# Substitutions in a nanobody against a Flavobacterium carboxypeptidase regulatory-like domain

A loop lysine, set near a pair of isoleucine-bearing strands, marked the binding site on the target, a carboxypeptidase regulatory-like domain-containing protein from Flavobacterium. The binder was a nanobody (VHH) of 123 residues. All structures and binding effects were computed, and none was measured.

Target sequence: MKRLTGIIITALFISCDCYRVVTGITIAKETKAPIKDVLVYNKKDKEYTNVYTDSLGDFKLADINGGILRCPPMNIVIEAEGYVIKEDTIPAGSNKIIELEKIKTN

Starting nanobody: EVQLLESGGGEVQPGGSLRLSCAASGFTFSERDMSWYRQAPGKQREWVSTITKSGGTYYAESVKGRFTISRDNAKNTLYLQMSSLRAEDTAVYYCATLYEYRYDDYDNARVYWGQGTLVTVKP

Structure prediction before any mutation:
């Protein structure tokens, strides 16, 4: 009986999973206006780790990731119609200002 | 500590005018972009206007030509002159700035808000 309890405790310590949350604010670089409905996703997991920004340009992405001591940064992709696609990296537990540039028309 | 105090709200008739003020403290006002937001009852807060530190002005489509944003850096005060007011302009109006503390930029971006001032345009 003690061996099953020990295994469960040991498995919890060995897994080293961390709950990773990254947040940010998307704004237009020129006007500093928030950009609503921007698609923000984990580059490695677009299908399951994605979100759209709200009316204030806020987003929150969360996942479970392996890590020892701390969660690794999340590599994200930011896509909005009419804006240049941007890639960025946000440390776990951090909040970042994401400035998007309009696509130039020629 | 960043503080933003809005004033100048009240009741007006349609077509009327109001001037909102925002007294700012706790940061170098002249070096920050400043914005107005509003939140109507039952709706999400929405962006209204921005004035950059360099003086550029930008407006939501719904208020262009009716609202004018300005700033007085000597008085640390942001203004919103509202004209041709309509019932749909009824909202709590918030002064805002995007601010970063003396941490890594990645860790501390946030929007600072005032308590808001209510503007009611009678039906």
């Amino acid at each position: 009986m003690k061996r099953l309890t020990g295994i469960i405790i040991t498995a919890l310590f060995i897994s080293c999973d961390c709950y990773r949350v990254v947040t940010g604010i998307t704004i237009a670089k020129e006007t500093k206006a928030p950009i609503k409905d921007v698609l923000v996703y984990n580059k490695k997991d677009k299908e399951y780790t994605n979100v759209y920004t709200d009316s204030l340009g806020d987003f929150k992405l969360a996942d479970i990731n392996g890590g020892i001591l701390r969660c690794p940064p999340m590599n994200i992709v930011i896509e909005a119609e009419g804006y240049v696609i941007k890639e960025d990296t946000i440390p776990a537990g951090s909040n970042k200002i994401i400035e998007l540039e309009k696509i130039k028309t020629n | 500590e960043v503080q933003l105090l809005e004033s100048g709200g009240g009741e007006v008739q349609p077509g009327g005018s109001l001037r909102l003020s925002c007294a700012a403290s706790g940061f170098t006002f002249s070096e920050r972009d400043m914005s107005w937001y509003r939140q109507a009852p039952g709706k999400q807060r929405e962006w209204v206007s921005t004035i950059t530190k360099s003086g550029g002005t930008y407006y939501a489509e719904s208020v262009k030509g009716r609202f004018t944003i300005s700033r007085d850096n000597a008085k640390n005060t942001l203004y919103l002159q509202m004209s041709s007011l309509r019932a749909e302009d009824t909202a709590v109006y918030y002064c805002a700035t995007l601010y970063e503390y003396r941490y890594d930029d990645y860790d501390n971006a946030r929007v600072y808000w005032g308590q808001g001032t209510l503007v009611t345009v009678k039906p």

Numbering runs sequentially along each chain and follows no antibody scheme. Each variant was built on, and compared with, the best design up to that point, called the template.

## T52W/V111L

T52W/V111L lowered predicted affinity and was not kept. In the template, T52 in CDR2 only grazed target K32, as V111 in CDR3 did target I25. Both substitutions added bulk, but the variant could not be placed reliably on the target, so its contacts offered no explanation.

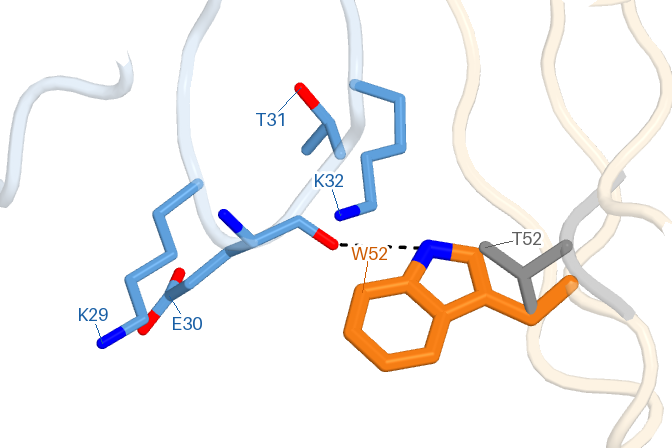
T52W with target K29, E30, T31 and K32, showing the old side chain in gray, the new one in orange and target residues in blue. Each close-up shows one of several predicted models, with close polar atoms joined by dashes; the text counts only contacts that most of the models share.

## Y58R/Y106M

Binding was modelled for Y58R/Y106M, which hurt it severely. Binder Y58 in CDR2 had rested against target E30 and T31, and Y106 in CDR3 against target P91. No dependable complex emerged for the variant. Losing flat aromatic surfaces on separate target loops may have been costly, and the template was retained.

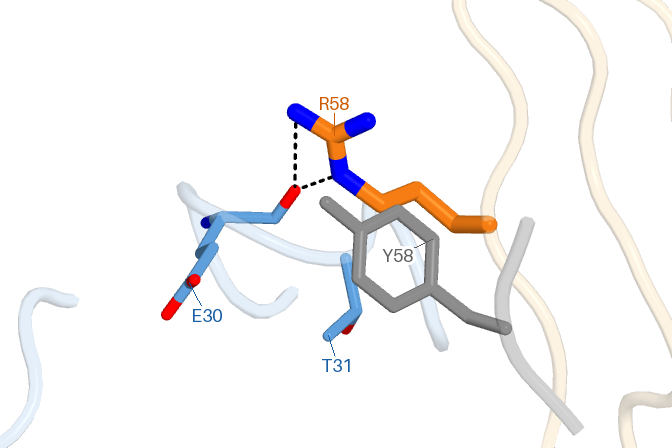
Y58R with target E30 and T31.

## D33F/T50I

The binder bearing D33F/T50I was predicted to fall far short of the template and was discarded. D33 in CDR1 and T50 in CDR2 had both lain against target K32. The variant's binding mode was uncertain, but hydrophobic side chains plausibly made poorer neighbors for a charged lysine than a carboxylate and a hydroxyl had.

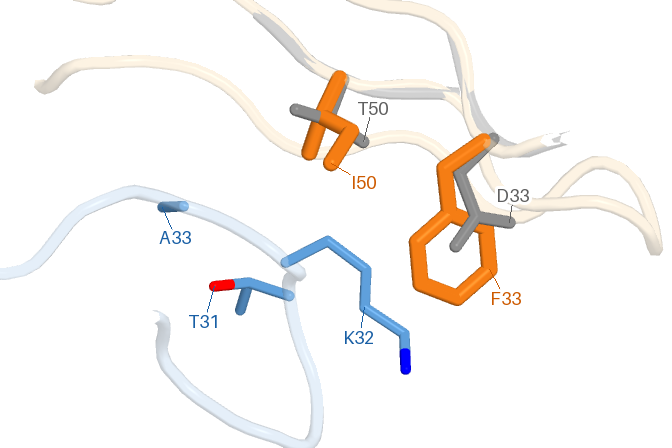
D33F/T50I, laid onto the template's pose, with target T31, K32 and A33.

## Y58L/Y106H

With Y58L/Y106H, predicted binding went down sharply, and the template stood. The tyrosines that had met target E30, T31 and P91 were again replaced together, now by a branched aliphatic chain and a smaller ring. With no trustworthy model of the complex, the loss could not be assigned to either position.

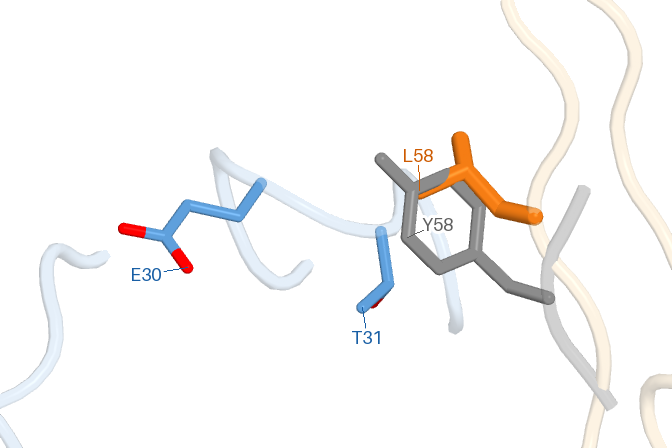
Y58L with target E30 and T31.

## Y106V/A109G

The computed verdict on Y106V/A109G was reduced binding, so neither substitution was kept. Binder Y106 had touched target P91, while A109 in CDR3 had sat against target N95, K96 and I97, its backbone hydrogen-bonded to N95. The variant's position was unresolved. Glycine may have loosened this stretch of backbone, although the loss of the tyrosine could equally have been responsible.

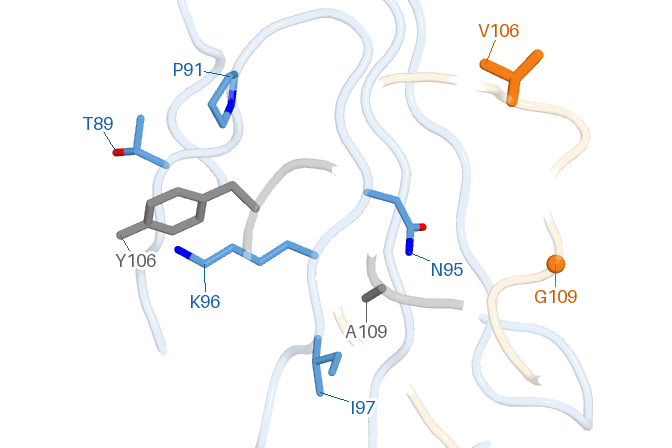
Y106V/A109G, laid onto the template's pose, with target T89, P91, N95, K96 and I97.

## D33E/Y58S

In the modelled complex, D33E/Y58S was roughly affinity-neutral and did not replace the template. Binder E33 stayed against target K32, preserving a negative charge beside the lysine. S58 kept the contact with target T31 but no longer reached E30, and the binder shifted. The ring at position 58 was therefore dispensable, at least in this pairing.

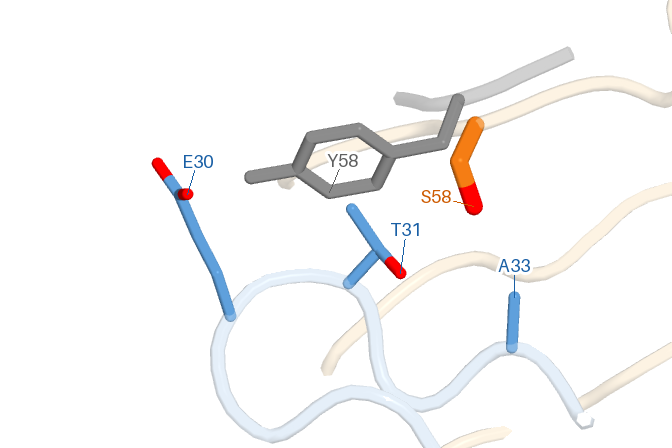
Y58S with target E30, T31 and A33.

## D107S

D107S raised predicted affinity, and this variant became the template. D107 in CDR3 had only brushed target S94 and N95, and S107 made no persistent contact, so no new interaction at this position explained the gain. One possibility is that a carboxylate was costly to bring near the target strand without a charged partner.

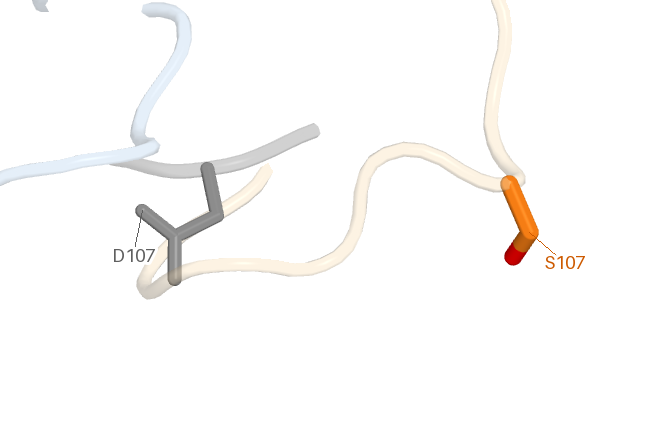
D107S, with the old binder laid onto the new pose and no target residue close enough to be drawn.

## L98W/Y103T

When L98W/Y103T was evaluated, it greatly weakened predicted binding and was dropped. In CDR3, W98 met target I25 and I97 just as L98 had. T103, however, lost the backbone hydrogen bond that Y103 had made to target S94 and found no lasting replacement. That loss, or a poorer fit of the large indole against the isoleucines, could have accounted for the result.

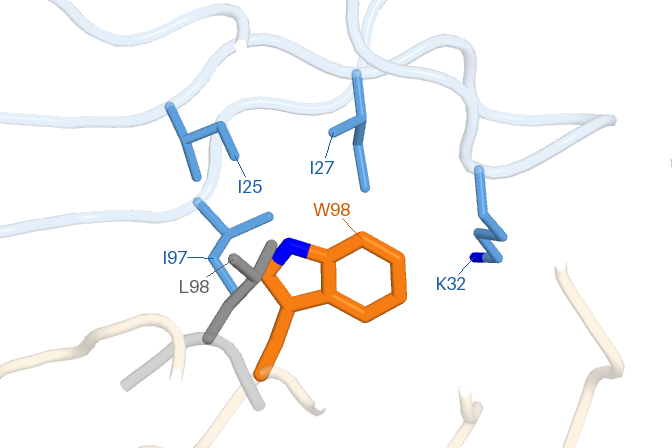
L98W with target I25, I27, K32 and I97.

## T50D/Y101T

The binder bearing T50D/Y101T underperformed the template by a wide predicted margin and was set aside. T50 had been in marginal contact with target K32. Y101 in CDR3 had lain along target S94 and N95, pairing backbone to backbone with N95. The variant yielded no reliable pose, and any attraction between the new aspartate and the target lysine was evidently insufficient.

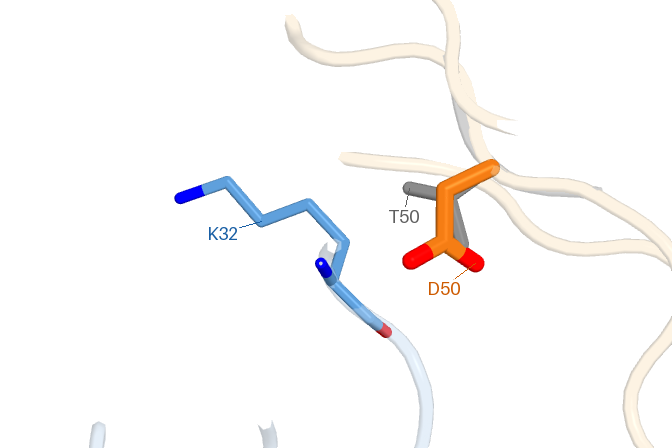
T50D, laid onto the template's pose, with target K32.

## Y58T/S107I

With Y58T/S107I, predicted binding went up, and both substitutions entered the template. Whereas S107 had lacked a stable partner, I107 packed against target P91 and K96 and formed backbone hydrogen bonds to target S94 and N95. Binder position 58 kept its contact with target T31 but gave up K32.

The binder also shifted, bringing its L98 onto target I27 and its A109 onto target N95 and K96. Isoleucine suits a proline ring and the aliphatic stem of a lysine, and it may have helped seat CDR3 along the strand, though its effect was not separated from that of Y58T.

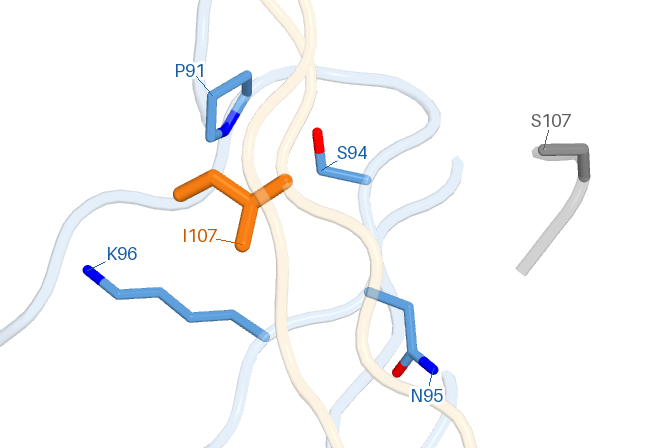
S107I, with the old binder laid onto the new pose, beside target P91, S94, N95 and K96.

## T52K/A109S

The verdict on T52K/A109S was reduced predicted binding, leaving the template unchanged. T52 had scarcely reached target E30 and K32, whereas K52 hydrogen-bonded to the E30 backbone and leaned on K32. S109 largely reproduced the alanine's contacts with target N95, K96 and I97. Target K32 also gained a salt bridge to binder D33 and contact with T50.

These added contacts did not explain the decline. A positive charge beside the target lysine, or a hydroxyl in a partly nonpolar spot, may have outweighed them.

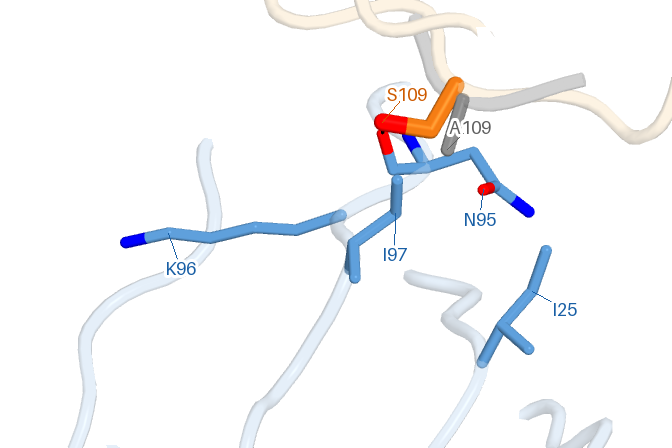
A109S with target I25, N95, K96 and I97.

## T58E/E100D

T58E/E100D was computed to be a strongly affinity-reducing change and was not adopted. Binder E58 still touched target T31. In CDR3, D100 remained against target I97 but lost the hydrogen bond that E100 had made to its backbone, probably because aspartate is a methylene shorter. The new negative charge at position 58, near target E30, may also have contributed.

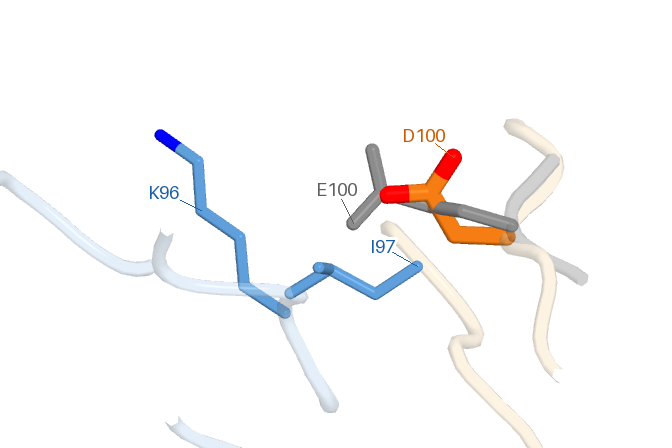
E100D with target K96 and I97.

## A109L

A109L left predicted affinity about where it was, and the template kept its alanine. The leucine preserved the backbone hydrogen bonding to target N95 and the packing with N95 and I97, while exchanging target K96 for I25.

Elsewhere, binder T50 and Y106 gained contact with target K32 and A92, respectively, while binder L98, I107 and W113 parted from target I27, P91 and L56. The larger side chain thus seemed to be accommodated through offsetting adjustments.

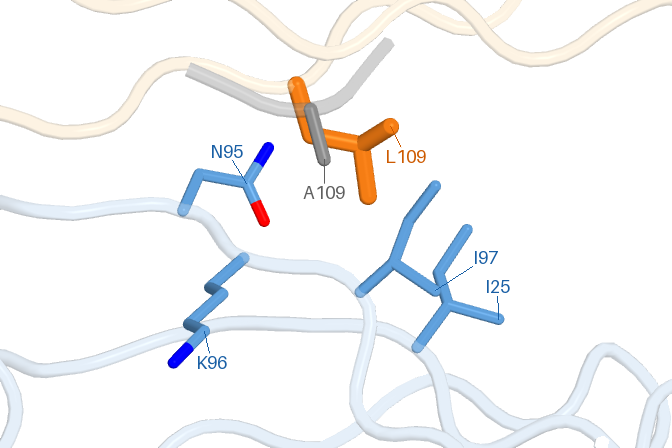
A109L with target I25, N95, K96 and I97.

## D33Q

Binding was computed for D33Q, which impaired it heavily, so D33 stayed. Glutamine lay against target K32 as aspartate had, and packing alone did not distinguish them. The likeliest cause was the missing negative charge. This reading agreed with the earlier paired variants, in which glutamate was tolerated and phenylalanine accompanied a large loss.

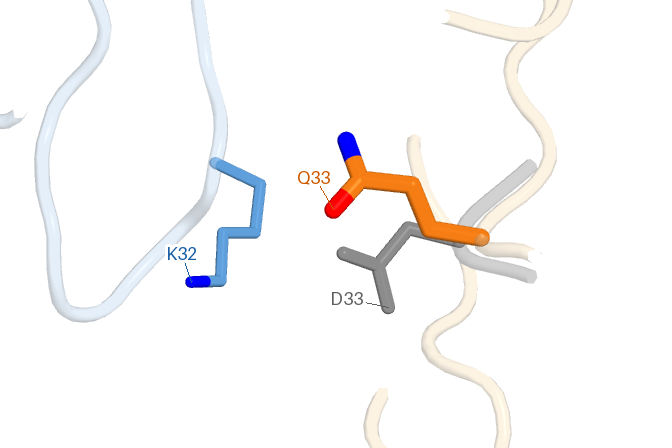
D33Q with target K32.

## Y106D/I107D

The binder bearing Y106D/I107D performed far below the template in the predictions and was rejected. Y106 had only skimmed target A92, G93 and S94, but I107 had engaged target P91, S94, N95 and K96. Neither aspartate held a lasting contact.

Binder N108 gained a hydrogen bond to the backbone of target N95, while those from binder Q44 to target S55 and from binder E100 to target I97 disappeared. Extra charge in an already acidic CDR3 appeared unsuited to this surface, consistent with the benefit of D107S.

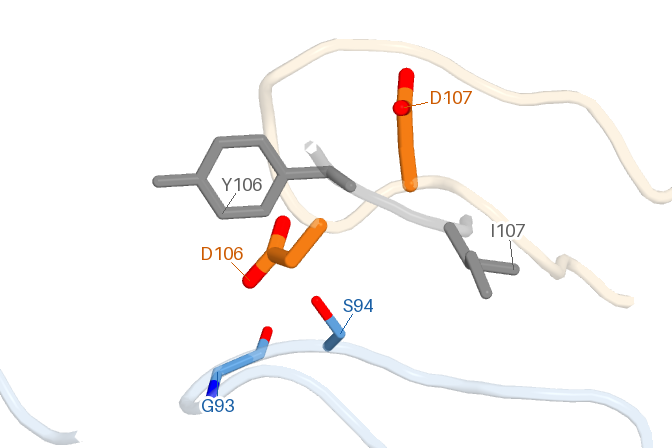
Y106D/I107D, with the old binder laid onto the new pose, beside target G93 and S94.

## R32S/T58Y

With R32S/T58Y, predicted binding rose, and the variant became the template. Binder position 32 in CDR1 made no sustained target contact as either arginine or serine. The restored Y58 spanned target E30 and T31, where threonine had reached only T31. Binder T50 also gained a hydrogen bond to the backbone of target T31 and packing against target K32. Fuller coverage of this loop was a plausible cause, although an indirect effect of removing the arginine could not be excluded.

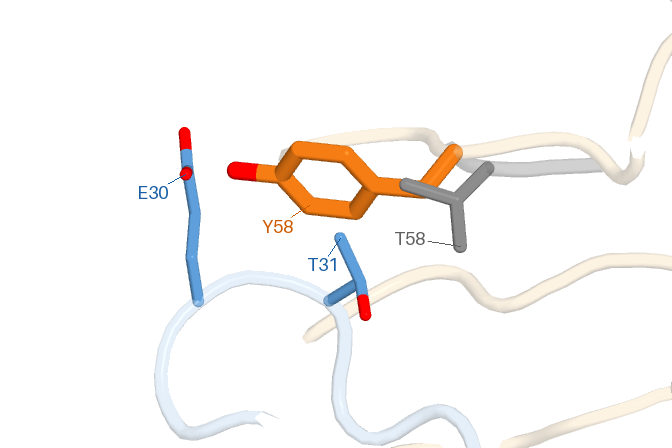
T58Y with target E30 and T31.

## The R32S/D107I design and what the target favored

The best design differed from the start only by R32S/D107I, since position 58 had returned to tyrosine. It was predicted to bind far better than the start, and its interface was modelled with confidence.

Final nanobody: EVQLLESGGGEVQPGGSLRLSCAASGFTFSESDMSWYRQAPGKQREWVSTITKSGGTYYAESVKGRFTISRDNAKNTLYLQMSSLRAEDTAVYYCATLYEYRYDDYINARVYWGQGTLVTVKP

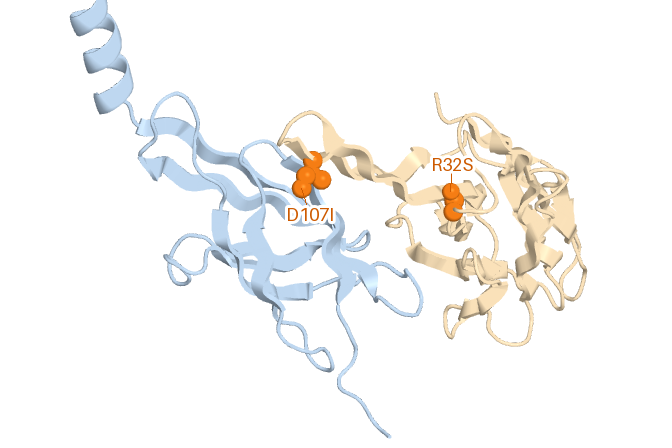
The whole final complex, with the target in pale blue, the binder in pale orange and side chains that differ from the start as orange spheres.

Along the target strand from S94 to I97, the predictions favored a CDR3 that combined backbone pairing with aliphatic packing. The preferred binder residues were isoleucine at 107, alanine or leucine at 109, leucine at 98 and, at 100, a glutamate long enough to reach the backbone of target I97. At the target loop from E30 to K32, they favored an acidic side chain at binder position 33, supported by T50 and Y58, although position 58 also accepted small hydroxyl side chains in some pairings.

Binder framework residues Y37, Q44, R45, W47 and W113 covered target A33, P34, S55 and L56, and binder D105 formed a salt bridge with target R70. None of these positions was varied.

Single substitutions argued most clearly against neutralizing binder D33 or placing aspartate at 107. Paired substitutions argued more tentatively against replacing T50, Y101, Y103 or Y106, enlarging T52 or L98, shortening E100, or putting glycine or serine at 109.